The surface covered by the binder consisted of an exposed strand edge, a hydrophobic patch on a neighbouring helix, and a polar stretch of a second helix. It belonged to a Roadblock/LAMTOR2 domain-containing protein from the archaeon MnTg01, and the binder was a 68-residue miniprotein. All structures and binding effects were computed, and none was measured.

Target sequence: MKCETLVDKILDSDHHVRFAAIFDMSGNVKASKERKGIVRMVSSDKTKEWASLAVNAWKHREQLYPMIGEGQYVLAVYKNLKRITMPVGKDHLIYVTFDNDGGQEDIIRAVQNQKPGFGVPGLE

Starting binder: MKKIFVLKLKDVILIVTVIDKEIYIDGDGEFDVVKLKYKPNALLVNIDGDYYLIVVEDGKVKVKKLKV

Computed backbone of the complex, before any changes:
């Protein structure tokens, strides 16, 4: 594992990415990083709140899996911001926010391309 | 072949794009969407706590509101 390495790769993949984090499914923040020069909003308390909300939302949707099948990722759309949440490994959740004018499919693909390397022995 | 569907659900306009049997979504308003792992022609959309299953079959879009 290198949660911090994964966060760095996600931020470097596209300049529209504002914030990237890895949470475990207990709601703990394993790594987080803001793009330099973006609004500094993020206390550790605020990041922990985001982790709890994201993990709980993911778990709530899991109640639908018998009806609709497993979720691959969630895209959340807001007026000034988009967010992707995506499982990685057995018990982690990727959390990424980016500008509305970012290429959402390119960012989703960039995040998906990092998943096979997570938790592989010898990878950073 | 690219096909585009425009849906209005509650106060959100959804633009659903189908390219090579893959379904993509964007829109105007606030919502979230789950891309399903094994059902590429379907999306689960949440608008303010209401969940909608959107399925594209035979060139048509079907929408079902789910009880959650």
């Amino acid at each position: 594992m290198k949660c911090e390495t994964l966060v760095d790769k996600i931020l470097d993949s596209d300049h529209h990415v504002r914030f990237a984090a890895i949470f475990d499914m207990s709601g703990n923040v394993k790594a987080s990083k803001e793009r330099k020069g973006i609004v500094r909003m993020v206390s550790s308390d605020k990041t922990k709140e985001w982790a709890s909300l994201a993990v709980n939302a993911w778990k709530h949707r899991e109640q639908l899996y018998p009806m609709i099948g497993e979720g691959q990722y969630v895209l959340a759309v807001y007026k000034n911001l988009k967010r992707i949440t995506m499982p990685v490994g057995k018990d982690h959740l990727i959390y990424v926010t980016f500008d509305n004018d970012g290429g959402q499919e390119d960012i989703i693909r960039a995040v998906q391309n990092q998943k096979p390397g997570f938790g592989v022995p010898g990878l950073e | 072949m690219k096909k585009i569907f425009v849906l209005k659900l509650k106060d959100v306009i959804l633009i659903v794009t189908v390219i090579d049997k893959e379904i993509y979504i964007d829109g105007d308003g606030e919502f979230d969407v789950v891309k399903l792992k094994y059902k590429p022609n379907a999306l689960l959309v949440n608008i303010d706590g209401d969940y909608y299953l959107i399925v594209v079959e035979d060139g048509k879009v079907k929408v079902k509101k789910l009880k959650v």

The binder's fourth strand lay along the target's edge, with F31, V33, K35 and the following loop residue K37 making backbone hydrogen bonds from target V77 to E70. Binder L36, L44, Y51, L53, L66 and V68 covered the helical patch of target L64, M67 and I68, while binder Y24, I25 and D26 met target Q104 and E105. Each trial applied its edits to the running best, initially this starting binder.

In the first trial, F31I/L36E sent predicted binding far down. Binder F31 had packed against target V77, and binder L36 against target I68. The variant could not be placed reliably, but losing an aromatic ring and putting a charge against a hydrophobic patch were both plausible costs.

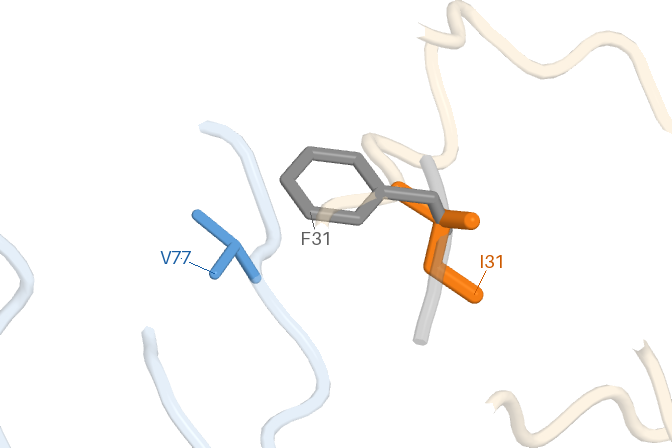
F31I beside target V77, with the old side chain gray, the new one orange and target residues blue. These views use one predicted model apiece and draw its polar contacts as dashes; some don't hold up in repeat predictions, and the text doesn't count them.

For F31N/D32Y/Y51H, the predicted outcome was a large loss of affinity. The edits removed the ring on target V77 and the acid that formed a salt bridge with target R61, and put a smaller, more polar ring where tyrosine had touched target L64. No dependable pose emerged to show which mattered most.

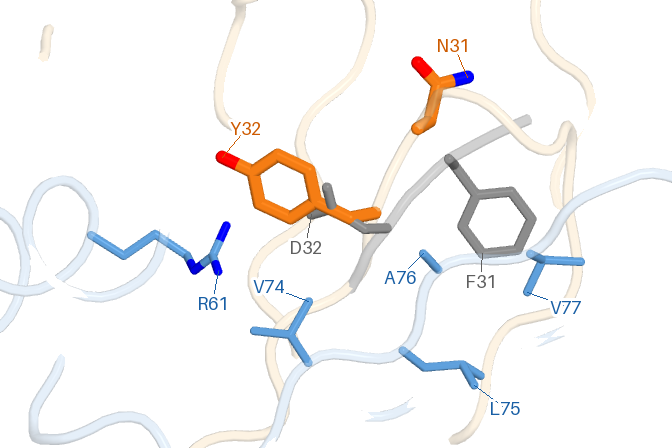
D32Y and F31N with target R61, V74, A76 and V77.

One would have expected F31I/K35L/L44R to bind much more weakly than the running best. Binder K35 had rested on target Q72 and Y73, and binder L44 on target L64 and I68. The new arrangement was uncertain, though arginine seemed a poor fit for that nonpolar pair, and F31 was again missing.

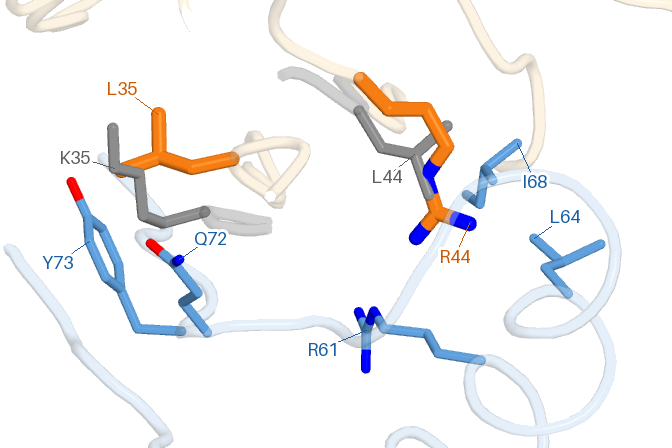
K35L and L44R with target L64, I68, Q72 and Y73.

The V33I/K35Q variant underperformed the running best in predicted binding. Both new residues kept their backbone bonds and packing, I33 with target L75 and Q35 with target Q72 and Y73. Binder K39 even gained a hydrogen bond to the backbone of target I68, so the contacts did not explain the decline.

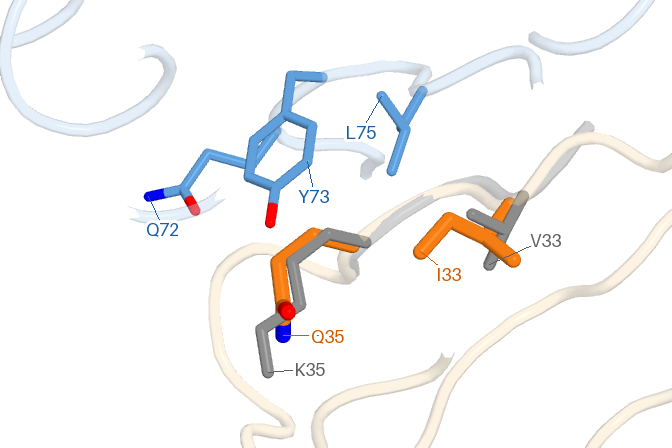
K35Q and V33I with target Q72, Y73 and L75.

I13E/D26K/V34I was predicted to bind more tightly, and it became the running best. Binder I34, one carbon larger than valine, kept target V74 and also reached target R61, which may have helped. Position 13 made no lasting contact, and K26 still touched target Q104 but gave up the aspartate's salt bridge to target K82. Binder D32 also lost its bridge to R61, and binder V33 its packing on target L75, so these contacts appeared dispensable.

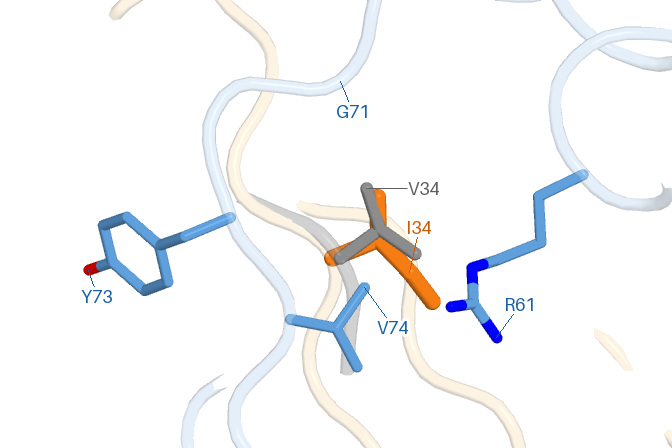
V34I with target R61 and V74.

With G29D/F31L/I34Y applied, the modelled hold on the target weakened sharply, and no convincing pose remained. Binder G29 had only grazed target V77, and aspartate may have restricted its loop. Leucine lacked the flat face of F31, while tyrosine may have been too bulky for the place I34 filled against target R61 and V74.

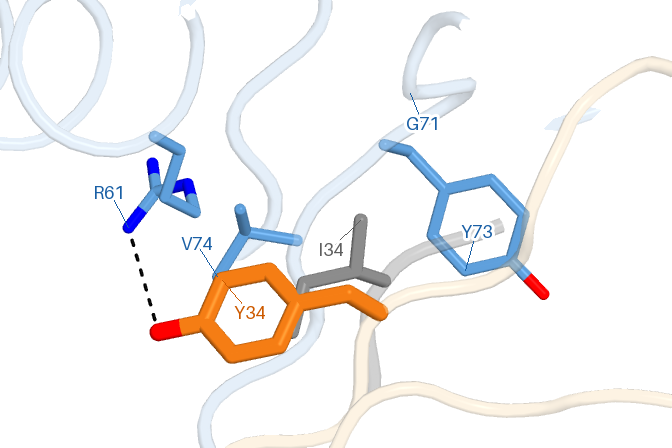
I34Y with target R61 and V74.

F31D/D32V also brought predicted binding far below the running best, leaving the binder's position unresolved. Valine replaced an aspartate that had touched target A76, and a carboxylate replaced the ring on target V77. Exchanging hydrophobic cover for charge at position 31 seemed the likelier cost, although the edits were not separated.

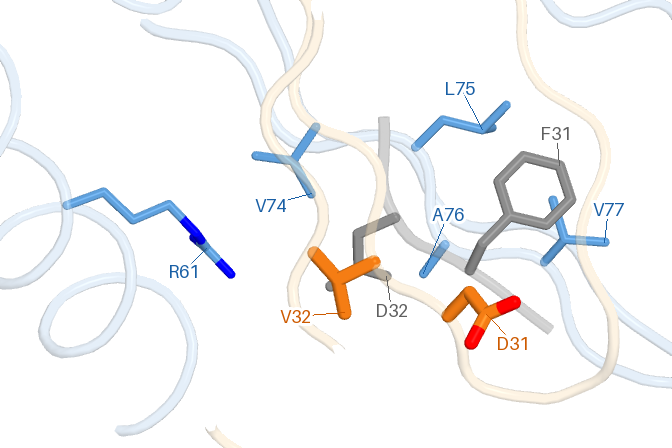
F31D and D32V with target V74, A76 and V77.

The prediction for F31Q/K35A/Y51F was a steep fall in affinity, without a trustworthy pose. Y51F removed only a hydroxyl from the ring on target L64, whereas alanine shortened the side chain lying on target Q72 and Y73, and glutamine offered target V77 a polar partner. Every replacement of F31 had now accompanied a large predicted loss, though always alongside other edits.

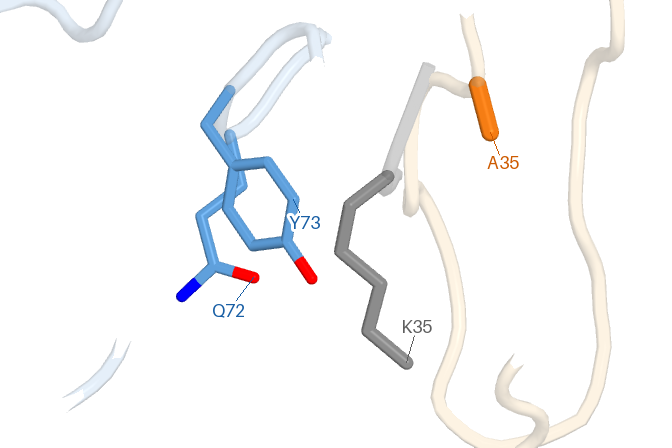
K35A with target Q72 and Y73, the variant laid onto the earlier design's pose.

K37D/L44F was expected to bind far more weakly. Binder K37 had held target E70 through a backbone bond, packing and a salt bridge, so aspartate would have set like charges together. Phenylalanine may also have crowded target I68, where binder L44 had packed. Neither idea could be checked, because the variant found no reliable placement.

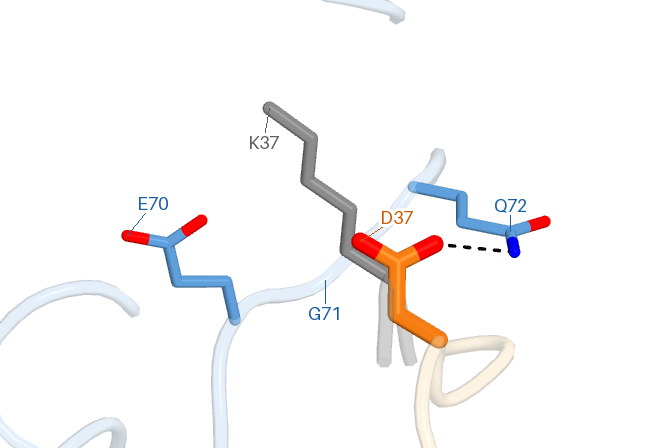
K37D with target E70, G71 and Q72.

In modelled binding, G29Y/K37Y/L66M fell far short of the running best. Binder Y29 now reached target Y78 and K79, and binder M66 kept the contact with target M67. Binder Y37 retained the backbone bond to target E70 and packed on E70, G71 and Q72, but could form no salt bridge. Broader packing perhaps failed to repay the lost charge pair or the lost flexibility of glycine.

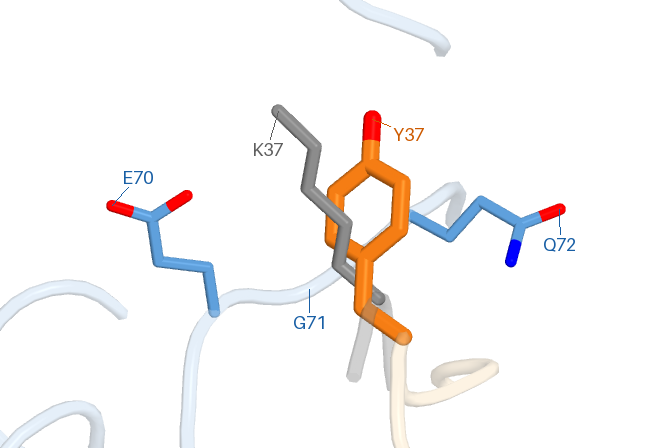
K37Y with target E70, G71 and Q72.

K26N/L66K came out as probably looser than the running best in the calculation. Binder N26 traded packing on target Q104 for a hydrogen bond to target K82, and K66 scarcely reached target M67, which leucine had covered. Binder L36 and Y51 also lost touch with target I68 and L64, respectively, suggesting a general loosening over the helical patch.

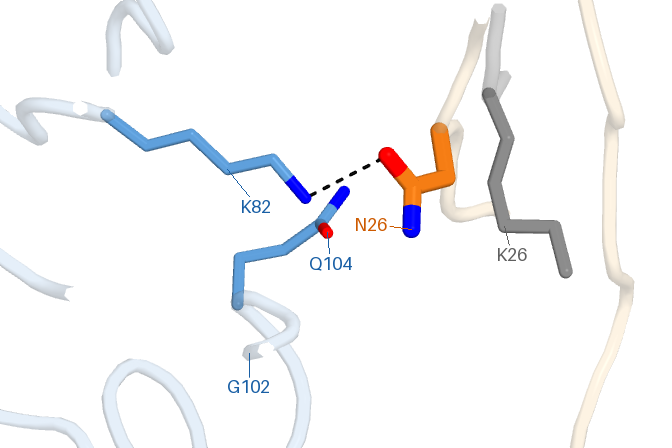
K26N with target K82 and Q104.

Under Y24F/K35G, the predicted interaction weakened. Binder F24 packed on target E105 as tyrosine had. G35 kept the backbone bonds to target Q72 and Y73 but had no side chain to lay against them, and binder I34 lost contact with target R61. Glycine's flexibility may also have unsettled the pairing strand.

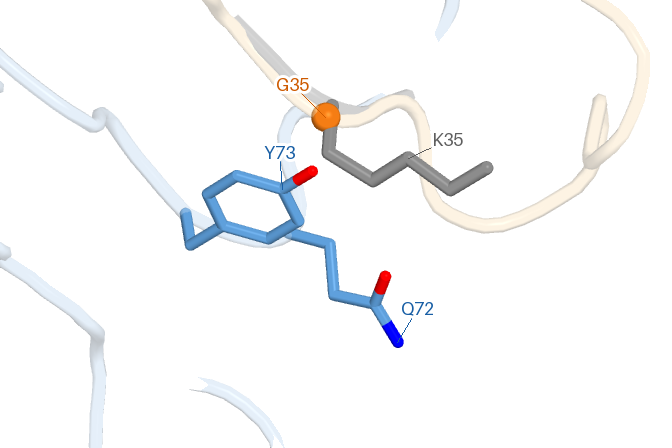
K35G with target Q72 and Y73.

V33P/L36A/L44V drove computed binding far down, and no credible complex was found. Binder V33 had paired with the backbone of target L75, and proline, lacking an amide hydrogen, probably disrupted that pairing. The other edits shortened both leucines that had covered target I68.

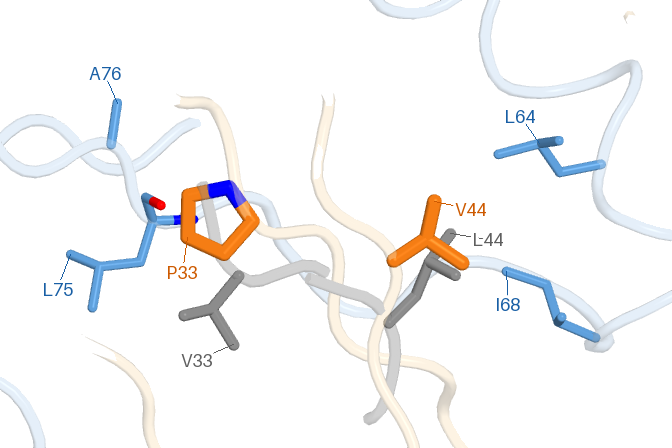
V33P and L44V with target L64, I68 and L75.

For L36Q/Y51V, a large loss of affinity was again predicted. A polar amide replaced the leucine on target I68, and a short branched side chain replaced the ring on target L64. The pose was too uncertain to interpret, but both changes would have thinned the hydrophobic cover of the helix.

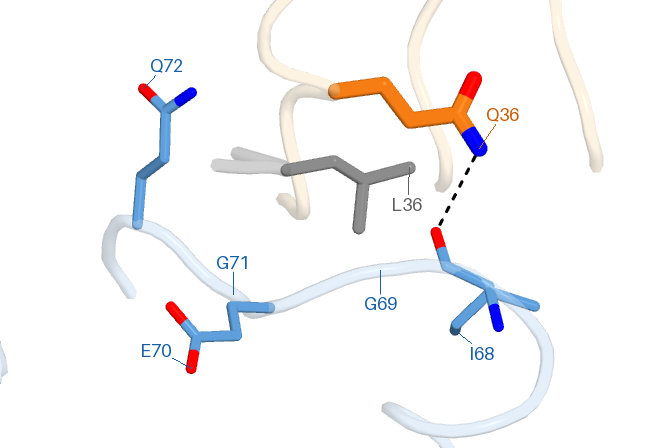
L36Q with target I68 and the G69 to Q72 stretch.

I19T/Y38K was expected to bind more tightly, and it was carried forward as the running best. Neither new residue touched the target consistently, and binder Y38 had only brushed target E70. Elsewhere, binder E22 gained a salt bridge to target R109, while also approaching the like charge of target E105. Any benefit was therefore probably indirect.

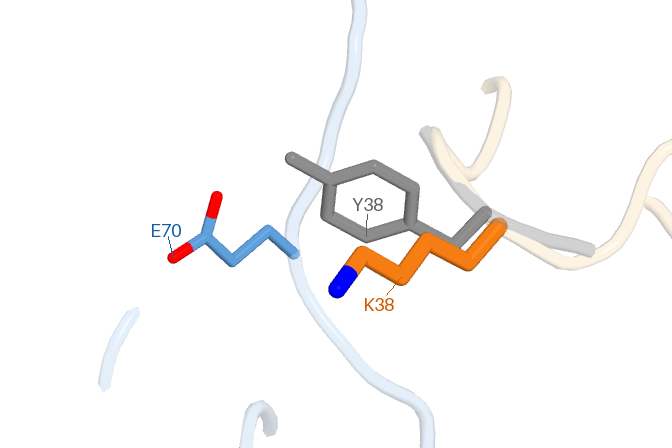
Y38K with target E70.

K26D/V68I outperformed the running best in predicted binding and replaced it. The restored binder D26 regained its salt bridge with target K82 and still packed on target Q104. At the binder's last position, isoleucine covered target M67 as well as L64, although binder L66 lost M67 and binder K39 lost a hydrogen bond to the backbone of target I68. Either edit could have helped, and the opposite change at position 26 had also been part of an earlier predicted gain.

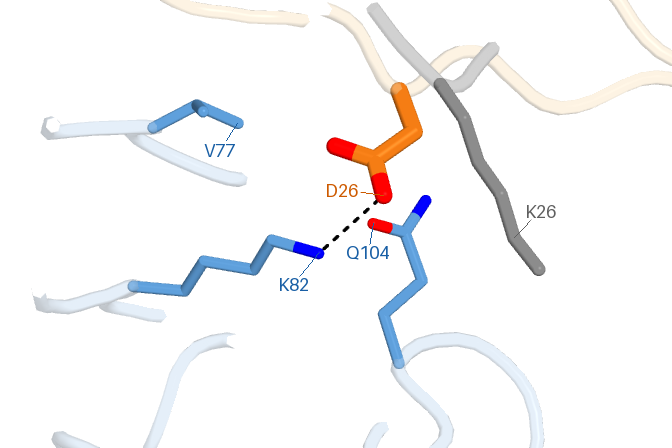
K26D with target V77, K82 and Q104.

This design was the overall best, with a confidently modelled interface and much stronger predicted binding than the start. It carried I13E/I19T/V34I/Y38K/V68I, position 26 having returned to aspartate.

Final binder: MKKIFVLKLKDVELIVTVTDKEIYIDGDGEFDVIKLKKKPNALLVNIDGDYYLIVVEDGKVKVKKLKI

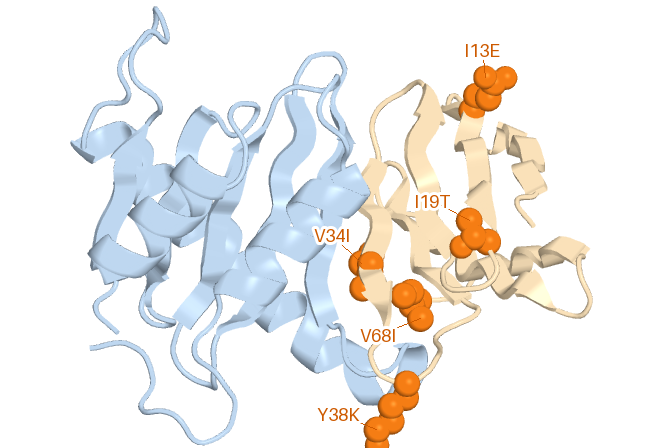
The final complex, with the target pale blue, the binder pale orange and side chains that differ from the start as orange spheres.

Since every trial combined edits, the preferences at single positions remained inferences. The predictions favored an unbroken binder strand paired with the target from E70 to V77, with phenylalanine at 31 against target V77, valine at 33, isoleucine at 34 against target V74, lysine at 35 along target Q72 and Y73, and lysine at 37 opposite target E70. Over target L64, M67 and I68 they favored hydrophobic cover from binder L44, Y51 and I68, with leucines retained at 36 and 66. At the margin, binder D26 and E22 complemented target K82 and R109, although lysine was tolerated at 26. The changes to avoid, by these predictions, were replacing F31, putting proline or glycine in the pairing strand, removing the positive charge facing E70, and presenting small or polar side chains to the helical patch.